# Packing onto strands beside a glycine-rich loop: an antibody Fv against an alanine--tRNA ligase

## The site and the starting Fv

The target is alanine--tRNA ligase from a marine sediment metagenome, possibly one domain of the full enzyme. Its site poses a mixed problem. Exposed strands offer aliphatic and aromatic side chains that want to be covered, while the neighbouring loop is mostly glycine, with little side chain to grip beyond a single lysine. A binder needs greasy surface for the strands, and hydrogen bonds or well-placed charge for the loop.

No measured affinities support what follows: structures and binding outcomes alike are computed.

Target sequence: MTDLIRDRLKSVVVVLGTVYENKPVFLAAVTPDLTARGYNAGEIVKRVAEVAGGGGGGKAGLAQAGGKHKDKLDEALRLVRKLV

Starting design, heavy chain (HC) and light chain (LC): VH: EVQLVESGAEVKKPGASVKVSCKASGYNFANHFMHWVRQAPGQRLEWMGWIDPLFGLTKYSQKFQDRVTITRDTSASTAYMELSSLRSEDTAIYYCARGVRYDPDTGRLNSNKSFEYWGQGTLVTVSS VL: QSALTQPASVSGSPGQSITISCTGTSSYDLSGKPVSWFQQHPGKAPKLMLYDVSKRPSGVSSRFSGSKSGNTASLTISGLQAEDEADYYCSSDDDSYVLVFGGGTKLTVL

Backbone model:
Amino acid sequence: MTDLIRDRLKSVVVVLGTVYENKPVFLAAVTPDLTARGYNAGEIVKRVAEVAGGGGGGKAGLAQAGGKHKDKLDEALRLVRKLV
Amino acid sequence: EVQLVESGAEVKKPGASVKVSCKASGYNFANHFMHWVRQAPGQRLEWMGWIDPLFGLTKYSQKFQDRVTITRDTSASTAYMELSSLRSEDTAIYYCARGVRYDPDTGRLNSNKSFEYWGQGTLVTVSS
Amino acid sequence: QSALTQPASVSGSPGQSITISCTGTSSYDLSGKPVSWFQQHPGKAPKLMLYDVSKRPSGVSSRFSGSKSGNTASLTISGLQAEDEADYYCSSDDDSYVLVFGGGTKLTVL
């Protein structure tokens, strides 16, 4: 469902967060028009995960990251507004 | 030790739907994307989409996006592909294949050895 | 509709070396992209032979090697054997792990 909506939108950055096995995990996805303009899902998700004591990576259009401190999940996600 | 076991062959009429399952074992199901690839008789391999089981996020081929739905049940270590509004052209073998890995130690997605493991294939026959 | 172009067929004799090409189209440039190669025998699922252009998974013979120059990737099979007779597919993915396949090459061992 979420991915079908992104396929129809030309310009979007999506960041998701959850807790998996007692650690926060994050995903960022960036549409191709925005990656062509220099946005990078790997850079976004890494900076978000650093708030929770972690890191990550992937490709410019899709990347994941993990953290150490699940209590920082909401704080990490709030950072997204400052990055995009 | 890693295995992907798909559900049995199906015979369907045009206009119906089919749902193929892919049960994974021998690894942590949530840590790998799962892809669906089909192959019509005598034809090339054709990518349909993927799911990230950890987030439930999906990406679909533009060709199939209006008719395909990929889901998972993490507790059963099983991915599903449902194709609706079937036509005779949908007669094919449908494969699941294990894709990119989420490494919980580094937090990174890693493409090393993506597609090393495939299901045995599920024949779906659509007869008109 | 293939984003990657492969020859339809290639043949060789036992003991020879053969090369199968995989070339990006004007709409899909392979430069800087990963390339995988799959072997498929009739009635079987594809088997991964090479990934990331030239890396072999465990259990794949060193007779299989891969390279890429610009927009063209190559699979080379040395010391050709009867069991190498199969269909071969190249693939690549994009920045969102969207997968594309070549049209396939039938290898005949004469």

Numbering runs sequentially along each chain. In the starting model, HC Phe55 lies across target Leu16, Gly17, Thr18, Val25, Phe26, Leu27 and Gln64. HC Phe33 and Trp50 cover target Leu62, and LC Asp93 forms a salt bridge with target Lys59. Each trial below is compared with the working design, the best one so far.

## CDR-H1 and the glycine loop

Trial 1 combines HC p.Asn31Leu with HC p.Thr106Asp. Asn31 only grazes target Tyr20, and Thr106 only brushes Gly55 and Gly56. Predicted call: the pair enhances binding, by a clear margin, and both substitutions enter the working design. Leu31 now rests against Tyr20, whereas Asp106 has no lasting contact. Covering an aromatic ring with an aliphatic side chain plausibly helps, though the pair does not isolate it.

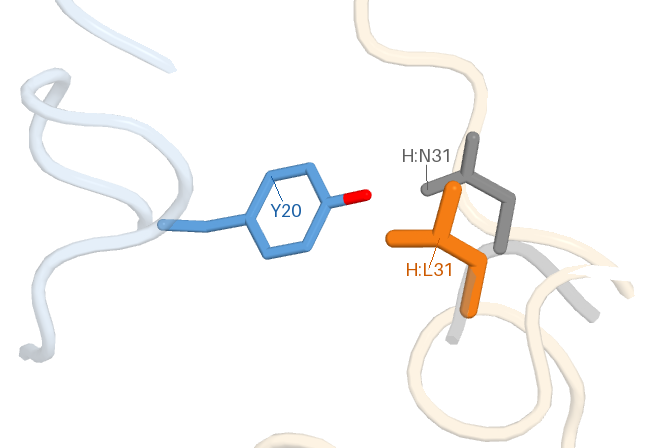
Close-up of HC p.Asn31Leu beside target Tyr20, with the old side chain gray, the new one orange and the target residue blue. These views use one predicted model apiece and draw its polar contacts as dashes; the text counts only contacts that most of the models share.

Trial 2 joins HC p.Arg108Tyr to LC p.Tyr97Arg. Arg108 packs against target Gly57 and its side chain hydrogen-bonds to the backbone of Gly56; LC Tyr97 covers Lys59 and Leu62. My guess is that this pair weakens binding severely, so the working design stands. Tyr108 still lies on both glycines but loses the hydrogen bond. Arg97 keeps its neighbours, yet brings positive charge close to Lys59, a likely source of repulsion.

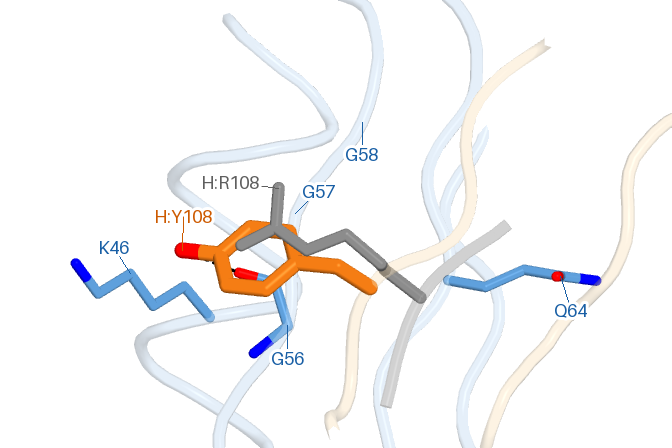
Close-up of HC p.Arg108Tyr with target Lys46, Gly56, Gly57, Gly58 and Gln64.

## The CDR-H2 tip and the light-chain edge

Trial 3 pairs HC p.Phe55Leu with LC p.Tyr97Asp. Phe55 makes the broad strand contact described above, and LC Tyr97 packs on target Lys59 and Leu62. The complex bearing both substitutions is likely far looser than with the working design, which is kept. The model does not settle on a reliable arrangement, so no new contacts can be read. Both changes remove an aromatic ring, which may leave the strands and Leu62 less well covered.

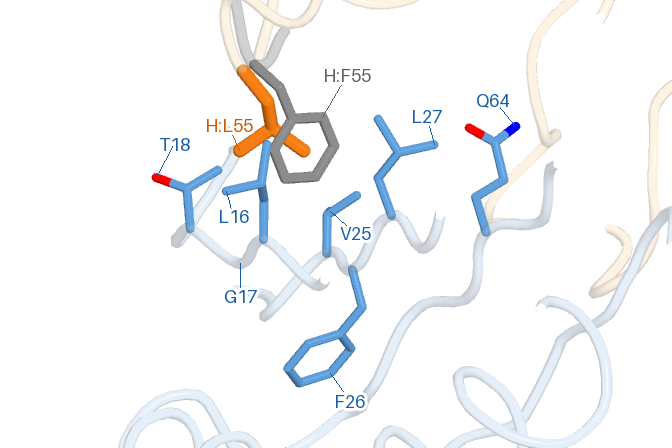
Close-up of HC p.Phe55Leu with target Leu16, Gly17, Thr18, Val25, Phe26, Leu27 and Gln64.

Trial 4 brings HC p.Leu57Val and LC p.Ser96Pro. Leu57 packs on target Leu27, while Ser96 lies at the fringe of Val30, Gly61 and Leu62. The variant shows essentially unchanged predicted binding, and the working design is not replaced. Val57 still covers Leu27, and Pro96 now packs on Leu62. Nearby, LC Asp95 exchanges its backbone pairing with Gly61 and Leu62 for side-chain hydrogen bonds to the backbone of Ala60 and Gly61. Gains and losses may roughly cancel.

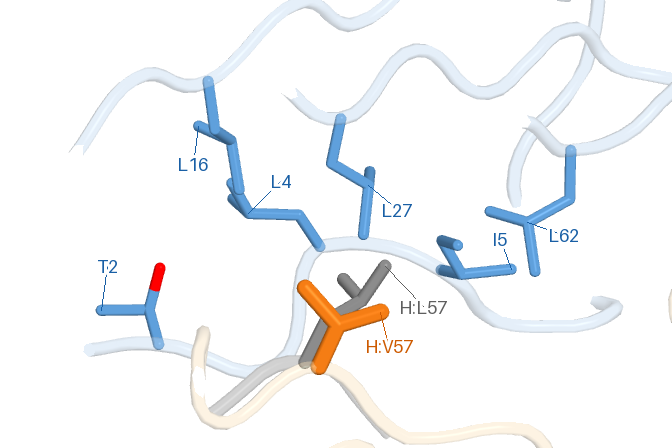
Close-up of HC p.Leu57Val with target Thr2, Leu4, Ile5, Leu16, Leu27 and Leu62.

Trial 5 makes two exchanges in the heavy chain, p.Phe33Leu and p.Leu54Phe. Phe33 packs on target Leu62; Leu54 sits against Thr18, Tyr20 and Val25. With both in place, predicted binding weakens greatly, and neither is carried forward. The model again gives no dependable placement, so the contacts cannot explain the loss. One possibility is that a bulkier ring at position 54 fits poorly where leucine already fills the space.

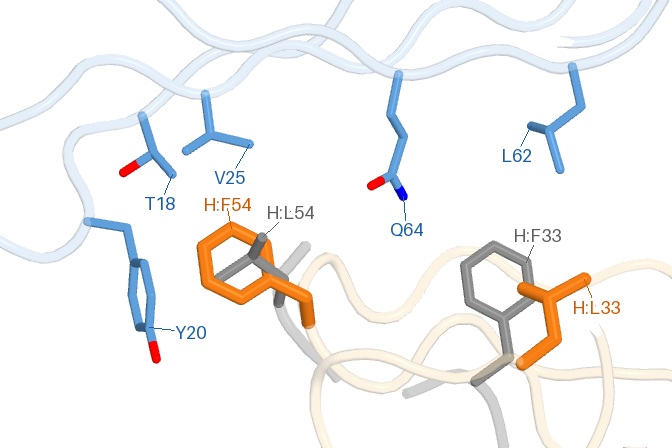
Close-up of HC p.Leu54Phe and HC p.Phe33Leu with target Thr18, Tyr20, Val25, Leu62 and Gln64.

Trial 6 keeps HC p.Phe33Leu but partners it with LC p.Ser96Asp. The old residues are Phe33, on target Leu62, and Ser96, at the edge of Val30, Gly61 and Leu62. Under this pair, the predicted affinity moves downward, and the working design remains. Leu33 reaches Leu62 only weakly, even though HC Leu109 now packs there too; Asp96 settles on Gly61. The smaller, non-aromatic side chain at 33 probably covers Leu62 less well.

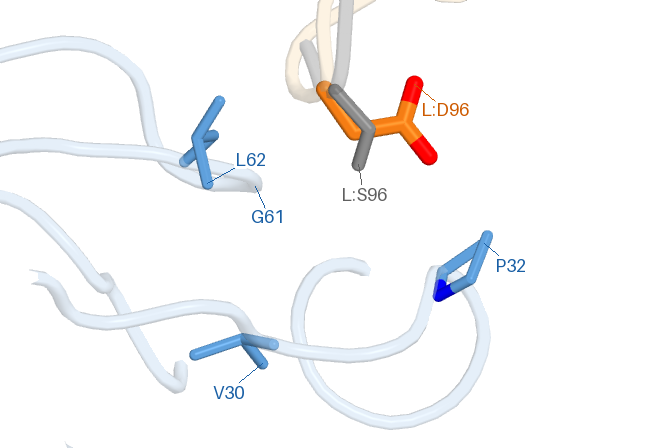
Close-up of LC p.Ser96Asp with target Val30, Pro32, Gly61 and Leu62.

## The heavy-chain loops across the strands

Trial 7 returns HC position 31 to asparagine, p.Leu31Asn, alongside HC p.Ser111Asp. Leu31 packs on target Tyr20; Ser111 has no lasting contact. Predicted call: the pair reduces binding, and the working design keeps Leu31. Asn31 merely skims Tyr20, although neighbouring HC Ala30 moves onto the ring, and Asp111 comes only marginally near Lys59. A polar side chain is probably a poorer cover for Tyr20 than leucine.

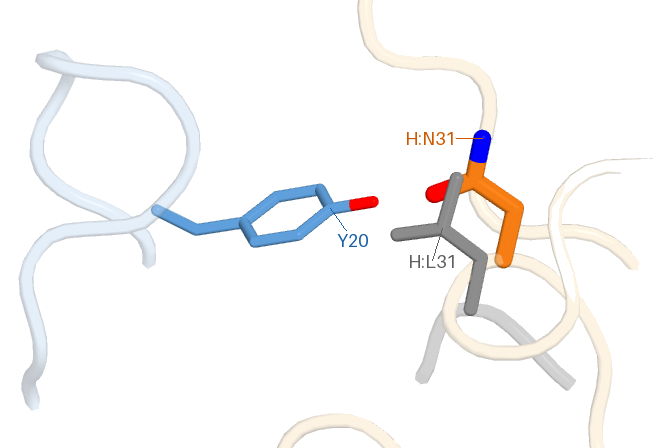
Close-up of HC p.Leu31Asn beside target Tyr20.

Trial 8 places glutamine at two aromatic positions, HC p.Phe55Gln and HC p.Tyr102Gln. Phe55 spans the strands from target Leu16 to Gln64. Tyr102 packs on Val25, Gln64 and Ala65, and its side chain hydrogen-bonds to the backbone of Gly66. My guess is that this double change weakens binding drastically; it is set aside. Gln55 gains hydrogen bonds to the backbone of Gly17 and Val25 but no longer packs on Val25, Phe26 or Leu27. Gln102 retains only a faint touch on Gln64. Polar bonds seem a poor exchange for lost hydrophobic cover.

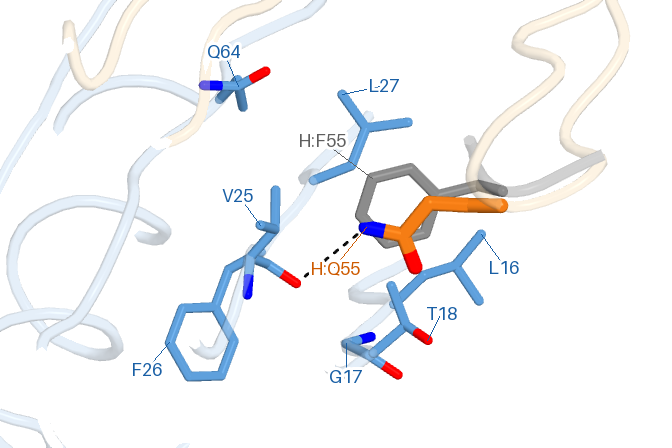
Close-up of HC p.Phe55Gln with target Leu16, Gly17, Thr18, Val25, Phe26, Leu27 and Gln64.

Trial 9 tests HC p.Phe33Glu with HC p.Tyr102Phe. Phe33 covers target Leu62, and Tyr102 combines ring packing with its hydrogen bond to Gly66. The complex carrying both is likely much looser than with the working design, which goes forward unaltered. Phe102 preserves the packing but, lacking a hydroxyl, loses the hydrogen bond. Glu33 has only slight contact with Leu62, where a charged side chain is a likely mismatch.

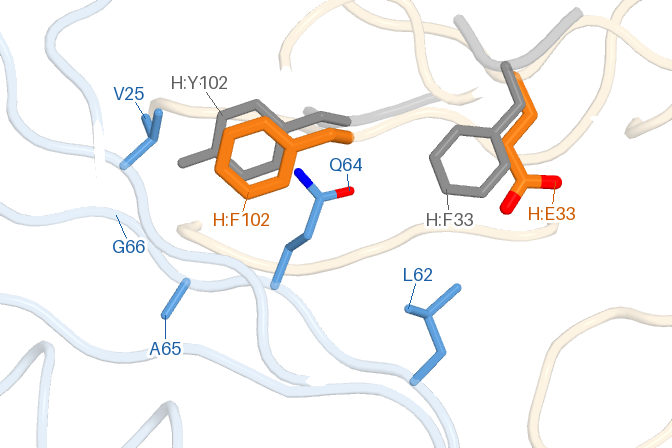
Close-up of HC p.Tyr102Phe and HC p.Phe33Glu with target Val25, Leu62, Gln64, Ala65 and Gly66.

Trial 10 revisits HC p.Arg108Tyr, now with HC p.Gly56Glu. Arg108 has its side-chain hydrogen bond to the backbone of target Gly56 and packs on Gly57; HC Gly56 has no steady partner. This variant shows reduced predicted binding, and the working design holds its place. Tyr108 lies on target Gly56 and Gly57 without the hydrogen bond, and Glu56 just reaches Thr2. Losing that bond may contribute.

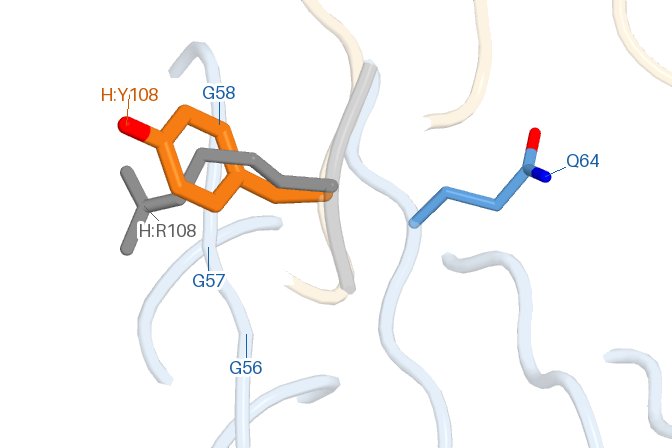
Close-up of HC p.Arg108Tyr with target Gly56, Gly57, Gly58 and Gln64.

Trial 11 introduces HC p.Leu31Ile and HC p.Leu54Pro. Leu31 packs on target Tyr20, and Leu54 on Thr18, Tyr20 and Val25. With these two, predicted binding falls sharply, so both leucines stay. Ile31 finds no lasting contact, while Pro54 only skirts Thr18 and Tyr20. HC Ala30 picks up Tyr20, but HC Phe55 loses Gln64 and HC Tyr102 loses Val25. Reduced hydrophobic cover is the likely common thread.

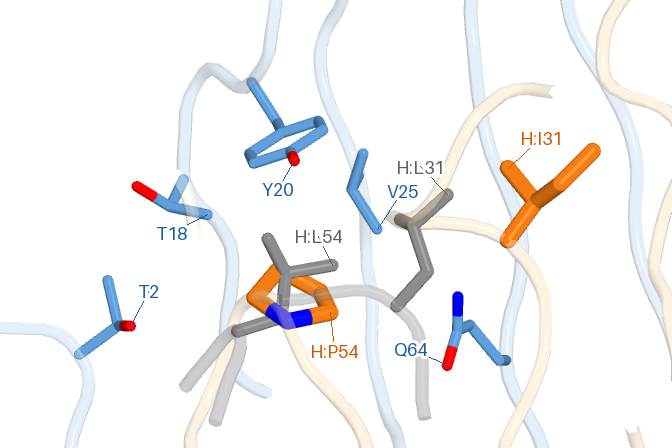
Close-up of HC p.Leu54Pro and HC p.Leu31Ile with target Thr2, Thr18, Tyr20, Val25 and Gln64.

Trial 12 changes two CDR-H1 residues, HC p.Leu31Asn and HC p.Phe33Leu. They pack on target Tyr20 and Leu62 respectively. Under this combination, the predicted affinity moves far downward, and the working design is retained. Asn31 and Leu33 each make only marginal contact with those same residues, and HC Phe55 no longer packs on Gln64. Two weakened hydrophobic contacts plausibly add up.

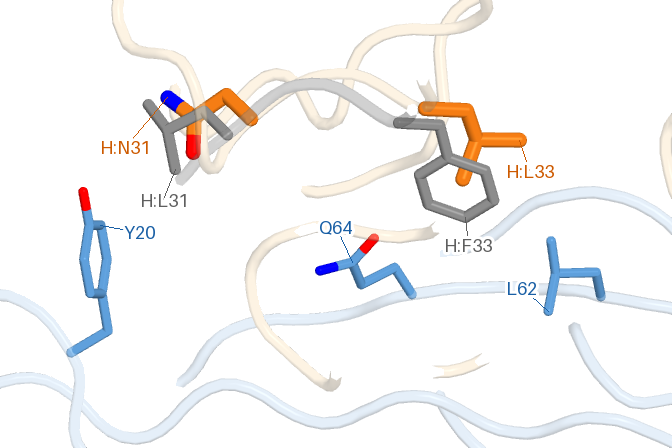
Close-up of HC p.Phe33Leu and HC p.Leu31Asn with target Tyr20, Leu62 and Gln64.

## CDR-H3 and its neighbours

Trial 13 alters HC p.Arg101Tyr and HC p.Asn112Asp. Neither original residue has a steady contact with the target. Predicted call: the pair enhances binding, plainly, and both substitutions join the working design. Yet Tyr101 and Asp112 do not touch the target either, and LC Asp95 even gives up its packing on Ala60. The contacts leave this gain unexplained.

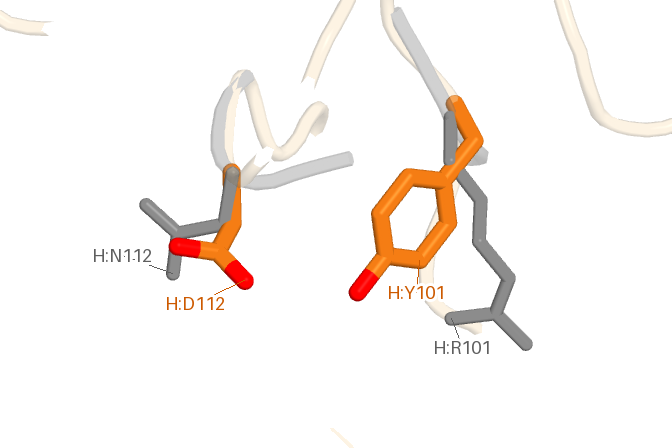
Close-up of HC p.Arg101Tyr and HC p.Asn112Asp, with no target residue close enough to be drawn.

Trial 14 couples HC p.Tyr102Ser with LC p.Tyr97His. Tyr102 packs on target Val25, Gln64 and Ala65 and hydrogen-bonds to the backbone of Gly66; LC Tyr97 packs on Lys59 and Leu62. My guess is that the pair weakens binding profoundly, and it is not adopted. Ser102 hydrogen-bonds to Gln64, but it is too small to replace the ring's packing. His97 has only slight contact with Lys59 and Leu62.

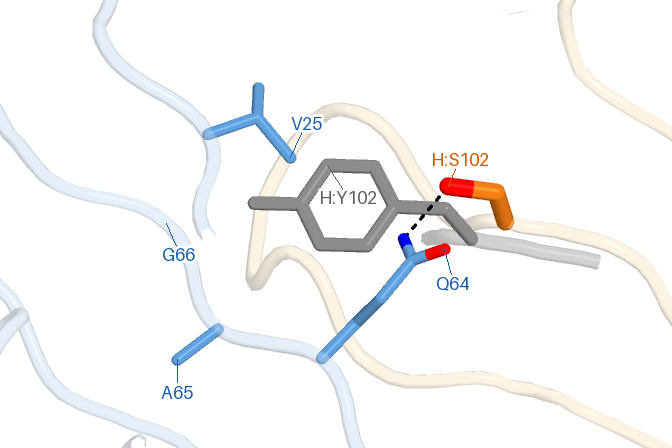
Close-up of HC p.Tyr102Ser with target Val25, Gln64, Ala65 and Gly66.

Trial 15 sets HC p.Arg108Gly beside HC p.Leu109Phe. Arg108 makes its side-chain hydrogen bond to the backbone of target Gly56, and Leu109 packs on Ala63 and Gln64. The complex with both is likely looser than with the working design, which persists. Phe109 extends onto Leu62 and gains a backbone pairing with Gly57, but Gly108 has no side chain to restore the lost bond. That loss may outweigh the added packing.

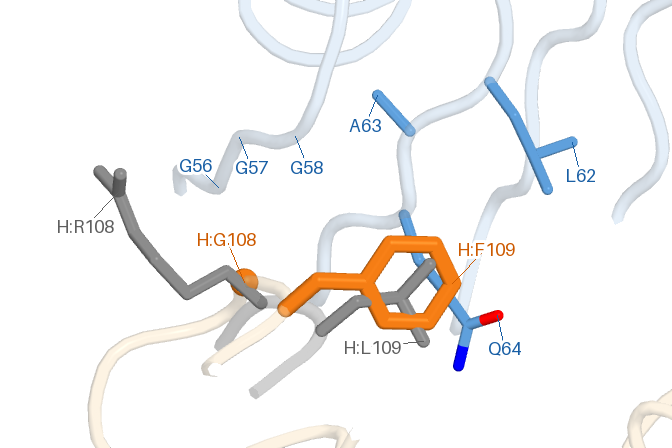
Close-up of HC p.Leu109Phe and HC p.Arg108Gly with target Gly56, Gly57, Gly58, Leu62, Ala63 and Gln64.

Trial 16 combines HC p.Leu57Gly and LC p.Asp94Glu. Leu57 packs on target Leu27, and the backbone of LC Asp94 hydrogen-bonds to Lys59. The variant shows heavily reduced predicted binding, leaving the working design in place. Gly57 abandons Leu27 for a faint approach to Thr2 and Asp3, and Glu94 loses the backbone hydrogen bond. Removing the side chain at 57 probably exposes Leu27.

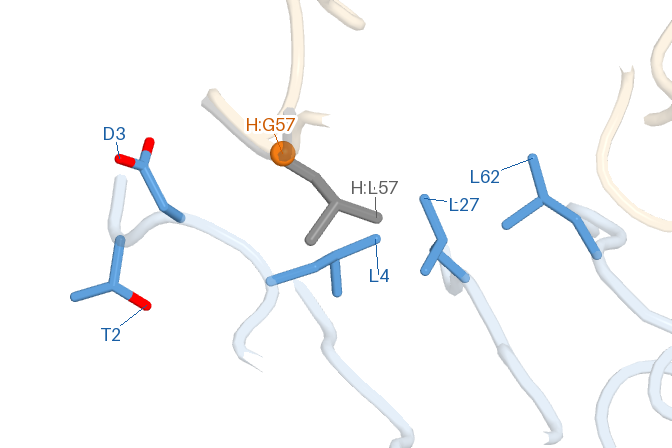
Close-up of HC p.Leu57Gly with target Thr2, Asp3, Leu4, Leu27 and Leu62.

Trial 17 involves HC p.Phe55Asn and HC p.Arg108Lys. Phe55 again spans the strands, and Arg108 hydrogen-bonds to the backbone of target Gly56. With both replaced, predicted binding weakens severely, and neither is kept. Asn55 packs only on Leu16, while Lys108 lies on Gly56 and Gly57 without the hydrogen bond. A short polar side chain is a likely misfit for so broad a hydrophobic surface.

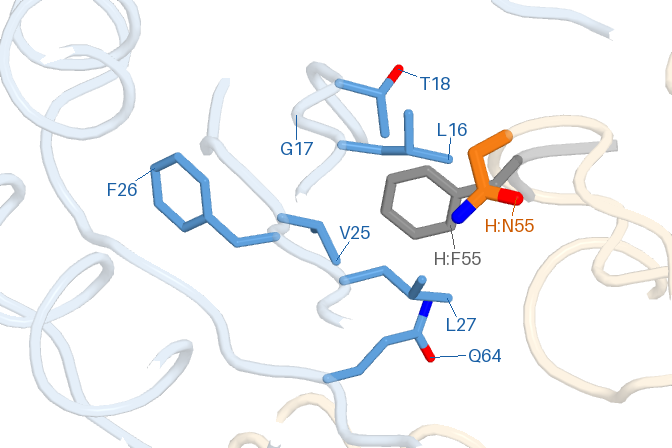
Close-up of HC p.Phe55Asn with target Leu16, Gly17, Thr18, Val25, Phe26, Leu27 and Gln64.

The overall best is therefore the working design from trial 13, carrying HC p.Asn31Leu, p.Thr106Asp, p.Arg101Tyr and p.Asn112Asp. It is predicted to bind far better than the starting design.

Final design, heavy and light chains: VH: EVQLVESGAEVKKPGASVKVSCKASGYNFALHFMHWVRQAPGQRLEWMGWIDPLFGLTKYSQKFQDRVTITRDTSASTAYMELSSLRSEDTAIYYCARGVYYDPDDGRLNSDKSFEYWGQGTLVTVSS VL: QSALTQPASVSGSPGQSITISCTGTSSYDLSGKPVSWFQQHPGKAPKLMLYDVSKRPSGVSSRFSGSKSGNTASLTISGLQAEDEADYYCSSDDDSYVLVFGGGTKLTVL

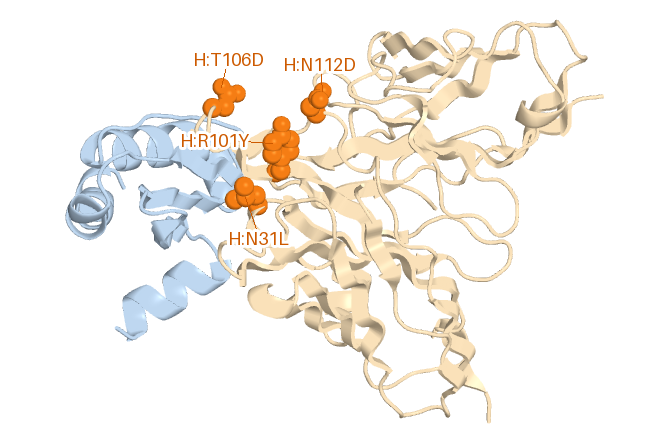
The whole final complex, with the target pale blue, the binder pale orange and the side chains that differ from the start shown as orange spheres.

## What this target wants from a binder

The predictions favor a hydrophobic heavy-chain face over the strands. Position 55 wants phenylalanine: leucine, glutamine and asparagine all appear in much weaker variants. Position 33 also favors phenylalanine, over leucine or glutamate, to cover target Leu62. Leucine looks best at 31 and 54, against Tyr20 and its neighbours. At 57 an aliphatic side chain seems sufficient, since valine appears in a variant that holds steady, whereas glycine appears in one that fails badly.

HC Tyr102 appears to need both its ring and its hydroxyl. Beside the glycine loop, arginine at HC 108 is favored over tyrosine, glycine or lysine, consistent with the value of its hydrogen bond to Gly56. On the light chain, Tyr97 outperforms arginine, aspartate and histidine near Lys59 and Leu62.

The changes to avoid are therefore polar or shortened side chains over the strands, and added positive charge beside Lys59. Because every trial pairs two substitutions, these preferences are inferences from recurring patterns, not isolated effects. The gain with Tyr101 and Asp112 is a reminder that positions without direct contact can still matter to the prediction, for reasons the contacts do not reveal.